How can a small helical protein hold on to a surface where greasy side chains lie right beside charged ones? Covering nonpolar groups is generally rewarding, but stripping water from a charge is costly unless a partner takes its place. The site studied here, a patch of loops and helix on a nucleotide binding protein, poses this problem to a 63-residue minibinder.

Target sequence: MTDPETDAPAADDGPVVVLLDVLPNGRPDDDRPQYRKSPVAYGLGTDAFRLYELTLDEEADVSVSHRLALDGPAVGRYREVSFDDLTRNAAAEIEYAVEDIVEGDEKRFVDFYNEAGPITLRLHQLNLLPGIGKQLRNKVLDERKRGPFESFEEVSERVTGLHHPREVLVERIVEEIHEEDLKYRRFVGYEE

Starting binder: NMTIEEAYELKLEYGFDDAPDFLVFLYKNGMISKEQGIEYLEMIKEEEGEDDKFIDYFLEEVQ

In silico complex, binder last:
């Protein structure tokens, strides 16, 4: 019997990114001759929503929205970058990538509603979400005492007035990615 | 021993609008220490940009 670990893809446990932009001819500001340049891509980390610039293997057949492990075979070198380091196309793709990550991992993000807590005696993590004020916050807190939410649909059904629980999370995550000076970053930099 | 989560829930349950008054109440009922009360008010000051009025009020009331 073959060992399953021997047959598994090597070293794919590193950070996973969703590709935001792919530059097959390398960076435009790279003065080197084309034959010395590797393809470049920008990616959004699925766990901590960090931004990366990476080089791609010349043979990699990947495109925007694909997922890659940063320690996997398709990736040469990578470094963390800021929002301002992104291409215009990469920046424009962030919201779609965040939507894809949240939709693909619903339980993880529904658990924000189940587990969000106070920051101070006056400020609550639920209030970080756009459109969630005192009344909706208190309704979420009251409803989750009756049992945890198991889906975004359940959140909207049980919390009267919270019509788009997934969309407000996405909007907040995008804001945290864009705004380097934001005082609270609940999603960017969060490790599970 | 009271966590901020427990204190937040009590604040809602007791209907306090004002954090310093709530903390004075908790202190006088033996539910928090003076140090814990100051800690919560320092968090508000740091995170929300408040001045020292809340802390000064609390210290005066719990003397």

All structures and outcomes here are computed predictions, untested by experiment. Each mutant carries one swap in the binder and is compared with the working design, the best one so far.

## Phe22Lys

What happens when Phe22Lys puts a charge in the binder's second helix? Predicted affinity decreases. Phe22 rests against the target's Leu121, whereas lysine finds no lasting partner. The binder shifts, its Ala19 and Leu23 losing their target contacts while its Asp18 gains a salt bridge to the target's Arg122. A charged side chain is probably a poor cover for leucine.

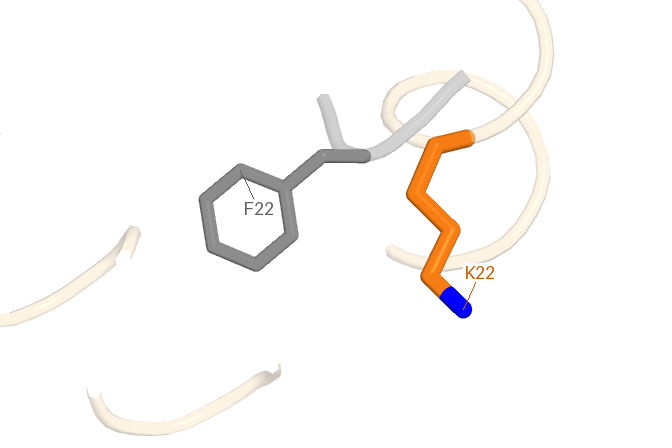
Phe22Lys, with the old binder laid onto the new pose and no target residue near enough to draw; close-ups show old side chains gray, new ones orange and target residues blue. Only one of the repeated predictions is pictured each time, with dashes for its possible hydrogen bonds; the text goes by what most predictions agree on, which may be fewer bonds.

## Leu23Tyr

How does the neighboring position respond to Leu23Tyr? The modelled interface deteriorates sharply. The binder's Leu23 also lies against the target's Leu121, and with tyrosine there the calculation cannot place the binder reliably. The ring may be too bulky, or its hydroxyl unwelcome.

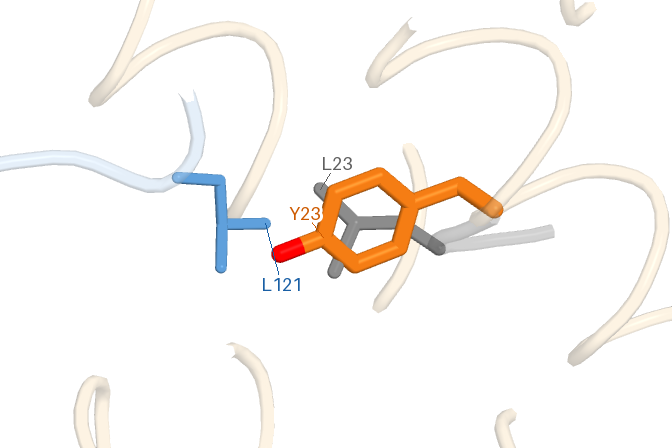
Leu23Tyr beside the target's Leu121.

## Leu23Arg

What about Leu23Arg, which trades a branched side chain for a long, flexible one? It is strongly disfavored by the calculation. No dependable binding arrangement emerges. Arginine plausibly brings both excess length and a hard-to-bury charge to the spot where leucine meets the target's Leu121.

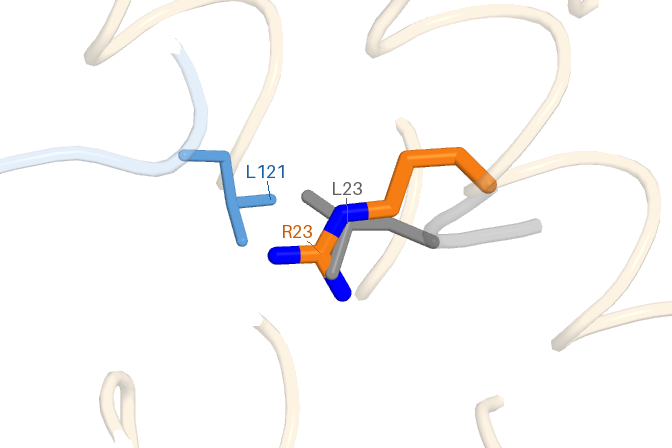
Leu23Arg with the target's Leu121.

## Leu23Phe

How does the wholly nonpolar swap Leu23Phe fare? Predicted affinity decreases steeply. The binder's placement is again uncertain. Since phenylalanine has neither hydroxyl nor charge, size or shape is the likelier obstacle beside the target's Leu121.

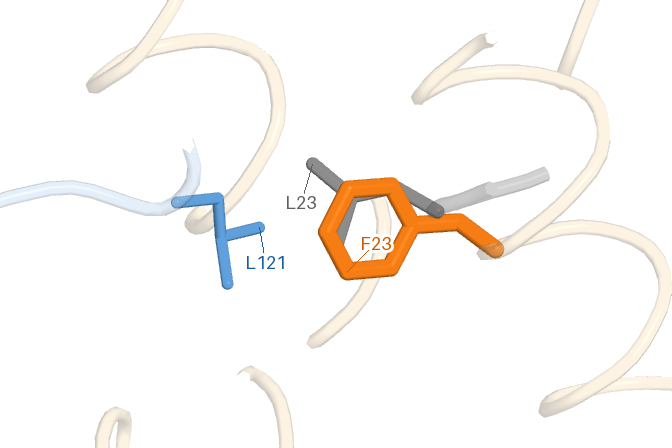
Leu23Phe next to the target's Leu121.

## Tyr8Thr

What does Tyr8Thr do in the first helix? The modelled interface deteriorates badly. The binder's Tyr8 lies against the target's Pro118, Leu121, His124 and Arg137, and hydrogen bonds to that arginine. The mutant has no trustworthy docked position, probably because threonine keeps a hydroxyl but is too short to span these residues.

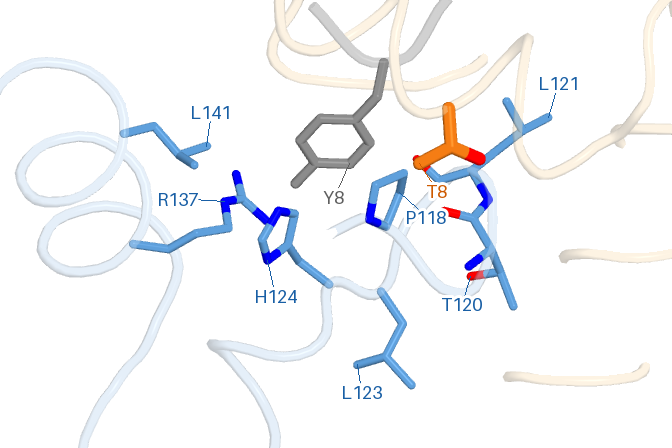
Tyr8Thr among target residues including Pro118, Leu121, His124 and Arg137.

## Ala7Leu

What follows from enlarging the preceding residue with Ala7Leu? The calculation disfavors it heavily. The binder's Ala7 only grazes the target's Leu121, which might suggest a gap to fill, yet the mutant cannot be docked with confidence. Leucine may crowd the interface or the binder's own helices.

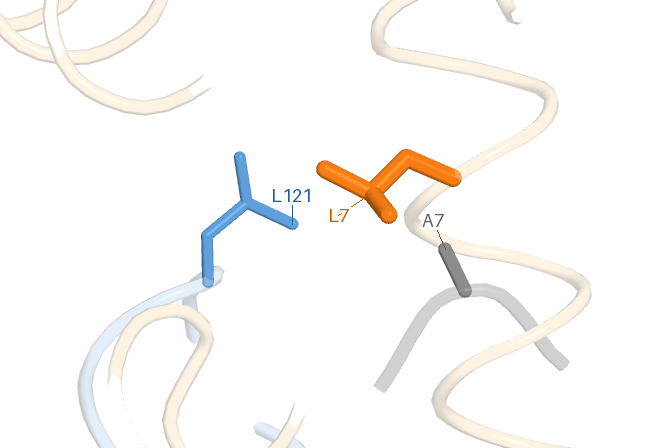
Ala7Leu near the target's Leu121.

## Leu12Trp

How does Leu12Trp, further along the same helix, compare? Predicted affinity decreases greatly. The binder's Leu12 brushes Arg137, Asn138 and Leu141 on a target helix. Tryptophan leaves the binding mode unresolved, suggesting that light contact need not mean room for a large ring.

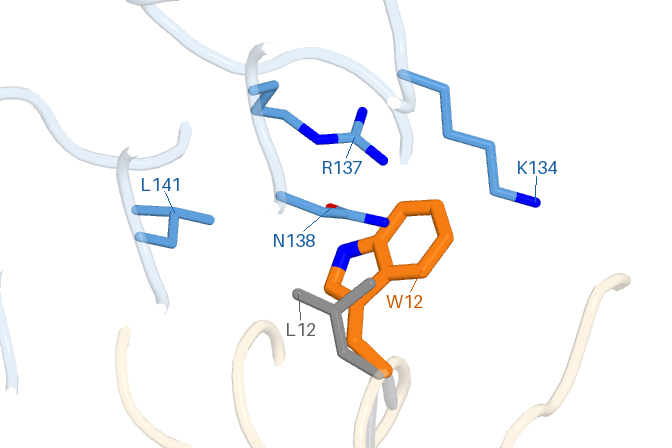
Leu12Trp, with the mutant laid onto the earlier design's pose, beside the target's Lys134, Arg137, Asn138 and Leu141.

## Leu23Asn

What if Leu23Asn changes polarity while roughly preserving size? The modelled interface deteriorates, though less than with the bulkier replacements. Asparagine only skims the target's Leu121, where leucine sits snugly. Its amide probably fits the space but offers little nonpolar surface.

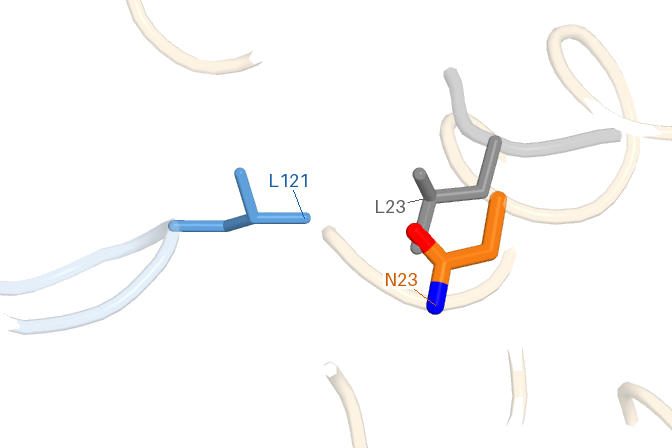
Leu23Asn alongside the target's Leu121.

## Tyr8Phe

What comes of removing a hydroxyl with Tyr8Phe? Predicted affinity increases, and this mutant becomes the working design. The ring keeps its contacts with the target's Pro118, Leu121, His124 and Arg137 and now reaches Leu141, while the hydrogen bond to Arg137 disappears. Elsewhere, the binder's Glu47 gains contact with the target's Leu123, and Glu48 loses its hydrogen bond to Thr120. Taken with the threonine result, this suggests that the ring matters more than the hydroxyl.

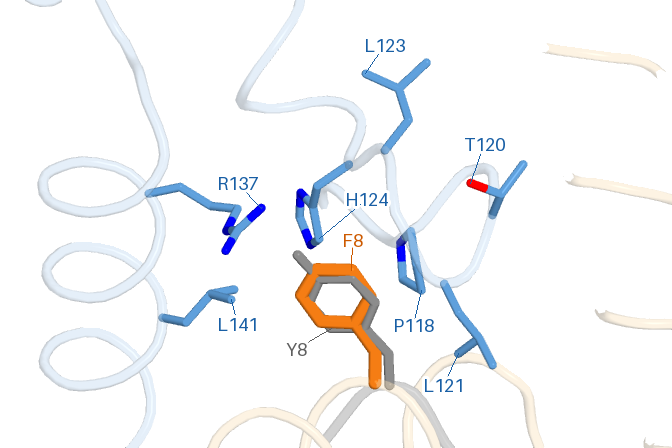
Tyr8Phe amid target residues including Pro118, Leu121, His124, Arg137 and Leu141.

## Tyr40Phe

What does the same chemistry do in the third helix, with Tyr40Phe? The calculation favors it, so it joins Phe8 in the working design. Either ring lies against the target's Leu121. The binder's Ile4 now reaches that leucine too, and Glu47 trades its Leu123 contact for a backbone hydrogen bond with the target's Tyr184. Tyr40 makes no hydrogen bond to the target, so dropping its hydroxyl may ease burial.

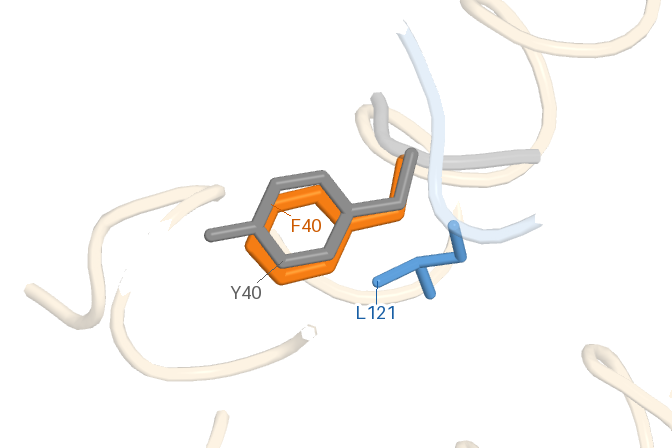
Tyr40Phe beside the target's Leu121.

## Leu23Ile

Does moving a branch point with Leu23Ile matter? Predicted affinity is essentially unchanged, and Leu23 stays. Isoleucine preserves the contact with the target's Leu121. The binder's Ala7 also settles against that leucine, while Glu47 loses its backbone bond to Tyr184. Across all its swaps, position 23 appears to need a nonpolar side chain of about leucine's size.

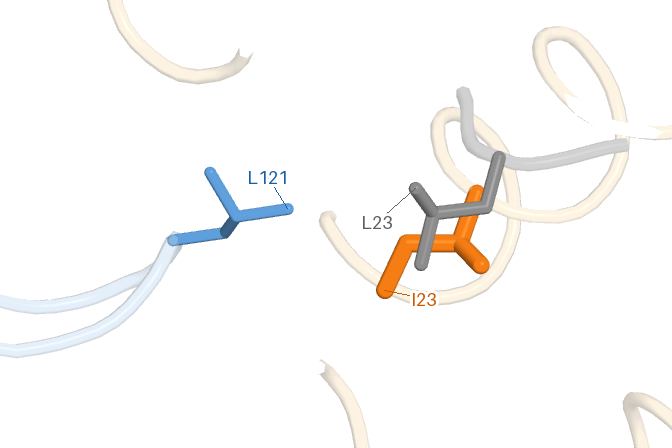
Leu23Ile with the target's Leu121.

## Ile44Ser

What is the effect of Ile44Ser in the third helix? This mutant is disfavored by the calculation. The binder's Ile44 leans on the target's Thr120 and Arg122, while serine retains just a faint touch on Thr120. Even polar residues have hydrocarbon portions, and isoleucine probably covers these as serine cannot.

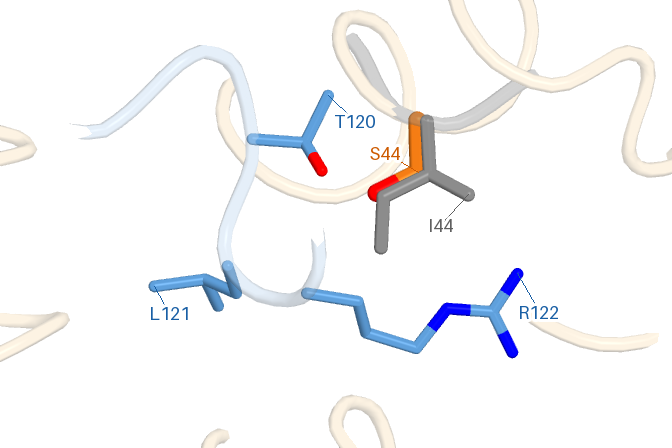
Ile44Ser facing the target's Thr120, Leu121 and Arg122.

## Phe8Tyr

What happens if Phe8Tyr restores the hydroxyl now that Phe40 is present? The modelled interface holds about level, and Phe8 is retained. The ring contacts persist and the hydrogen bond to the target's Arg137 returns. The binder's Glu47 gains contact with the target's Ile119 but loses a backbone bond to Lys183. The contacts do not explain why the earlier advantage of phenylalanine fades, so that preference may depend on the rest of the binder.

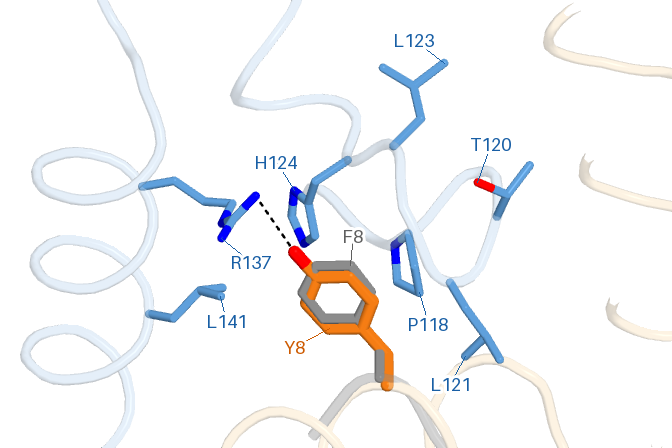
Phe8Tyr among target residues including Pro118, Leu121, His124 and Arg137.

## Ile4Leu

How does Ile4Leu play out early in the first helix? The modelled interface improves, and Leu4 enters the working design. Leucine keeps isoleucine's contacts with the target's Pro118, Thr120 and Leu121, and adds Ile119. The binder's Asp18 gains a salt bridge to the target's Arg122, while Glu47 exchanges its Tyr184 backbone bond for contact with Leu123. Branching further from the backbone may let leucine follow this loop more closely, and it generally suits helices better too.

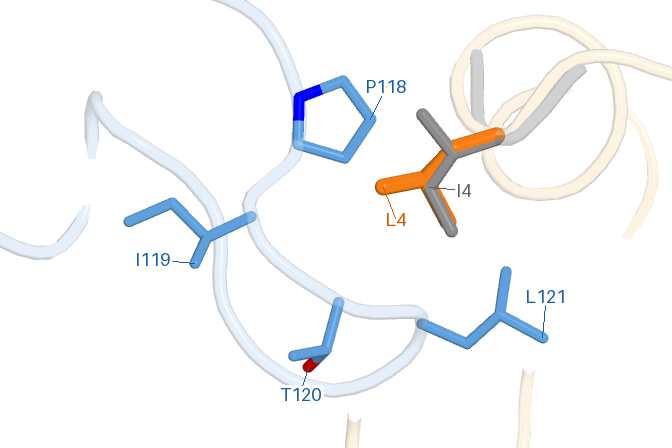
Ile4Leu along the target's Pro118, Ile119, Thr120 and Leu121.

## Phe54Val

What does shrinking a fourth-helix residue with Phe54Val do? Predicted affinity stays about the same, and the swap is not kept. The binder's Phe54 rests on the target's Arg122, which valine scarcely reaches. Other links also lapse: the binder's Leu12 with Asn138, Asp18 with Arg122, and Ala19 with Leu121. The ring seems dispensable, though the contacts do not show why these losses cost so little.

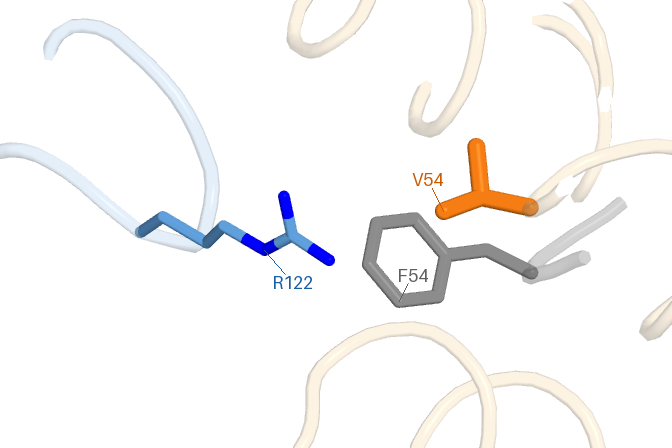
Phe54Val near the target's Arg122.

## Phe22Met

What if Phe22Met replaces a rigid ring with a flexible chain? Predicted affinity decreases. Methionine still meets the target's Leu121. The binder's Lys11 gains a hydrogen bond to that residue's backbone and Glu47 gains one to Tyr184, but Asp18 loses its salt bridge to Arg122. Flexibility may make methionine a looser cover, although the contacts give no clear cause.

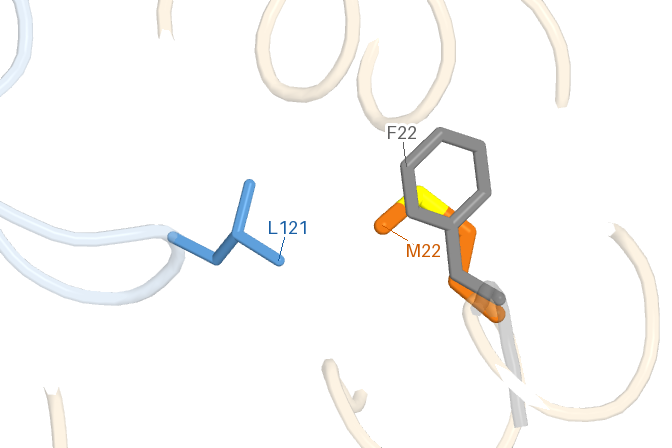
Phe22Met next to the target's Leu121.

## Ala19Arg

How does the second helix respond to Ala19Arg? The modelled interface deteriorates severely. The binder's Ala19 nestles against the target's Leu121, whereas arginine keeps no consistent target contact. Gains elsewhere, including a hydrogen bond from the binder's Lys11 to the Leu121 backbone, do not compensate. A long cation probably suits neither this close approach nor the target's nearby Arg122.

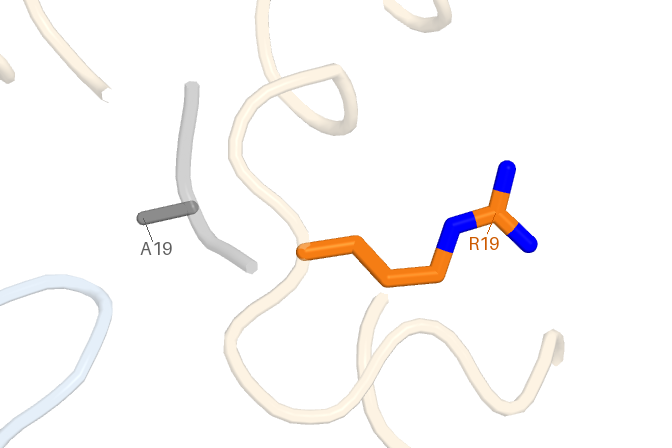
Ala19Arg, with the old binder laid onto the new pose and no target residue close enough to draw.

## Phe22Leu

Where does the branched aliphatic swap Phe22Leu land? The calculation is roughly indifferent, so Phe22 remains. Leucine makes only glancing contact with the target's Leu121. The binder's Lys11 bonds to that residue's backbone and Glu47 forms a salt bridge with the target's Lys183, while Asp17 loses one with Lys134. Methionine keeps closer contact yet fares worse, so touching Leu121 cannot be the whole story; support for the binder's own fold may also count.

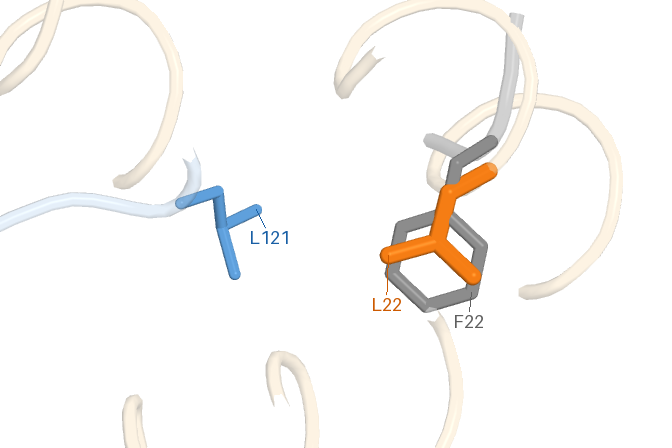
Phe22Leu beside the target's Leu121.

## What this target wants

The best design carries Ile4Leu + Tyr8Phe + Tyr40Phe. Its interface is modelled with confidence, and its predicted affinity is far above that of the starting binder.

Final binder: NMTLEEAFELKLEYGFDDAPDFLVFLYKNGMISKEQGIEFLEMIKEEEGEDDKFIDYFLEEVQ

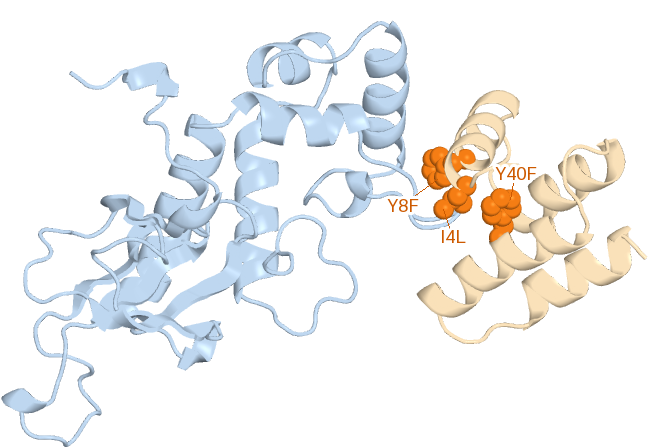
The whole final complex, with the target pale blue, the binder pale orange and side chains that differ from the start as orange spheres.

The predictions favor a closely fitted nonpolar socket around the target's Leu121, built from binder positions 4, 8, 19, 22, 23 and 40. They favor leucine at 4 to follow the loop from Pro118 to Leu121, and an aromatic ring at 8 to reach His124 and Arg137, with its hydroxyl optional. Alanine suits 19, phenylalanine or leucine 22, leucine or isoleucine 23, and phenylalanine 40. Beside the target's Arg122, isoleucine is preferred to serine at 44, while the ring at 54 can give way to valine.

Around this core, the model pairs the binder's Asp17 with the target's Lys134, and Asp18 and Glu48 with Arg122, while Glu47 lies by Lys183 and Tyr184. These acids complement a basic rim, but no swap tests them directly.

The calculations argue against positive charge at 19, 22 or 23, extra bulk at 7, 12 or 23, methionine at 22, and small polar residues at 8, 23 or 44. What they reward here is subtle adjustment of shape and polarity in side chains that already fit.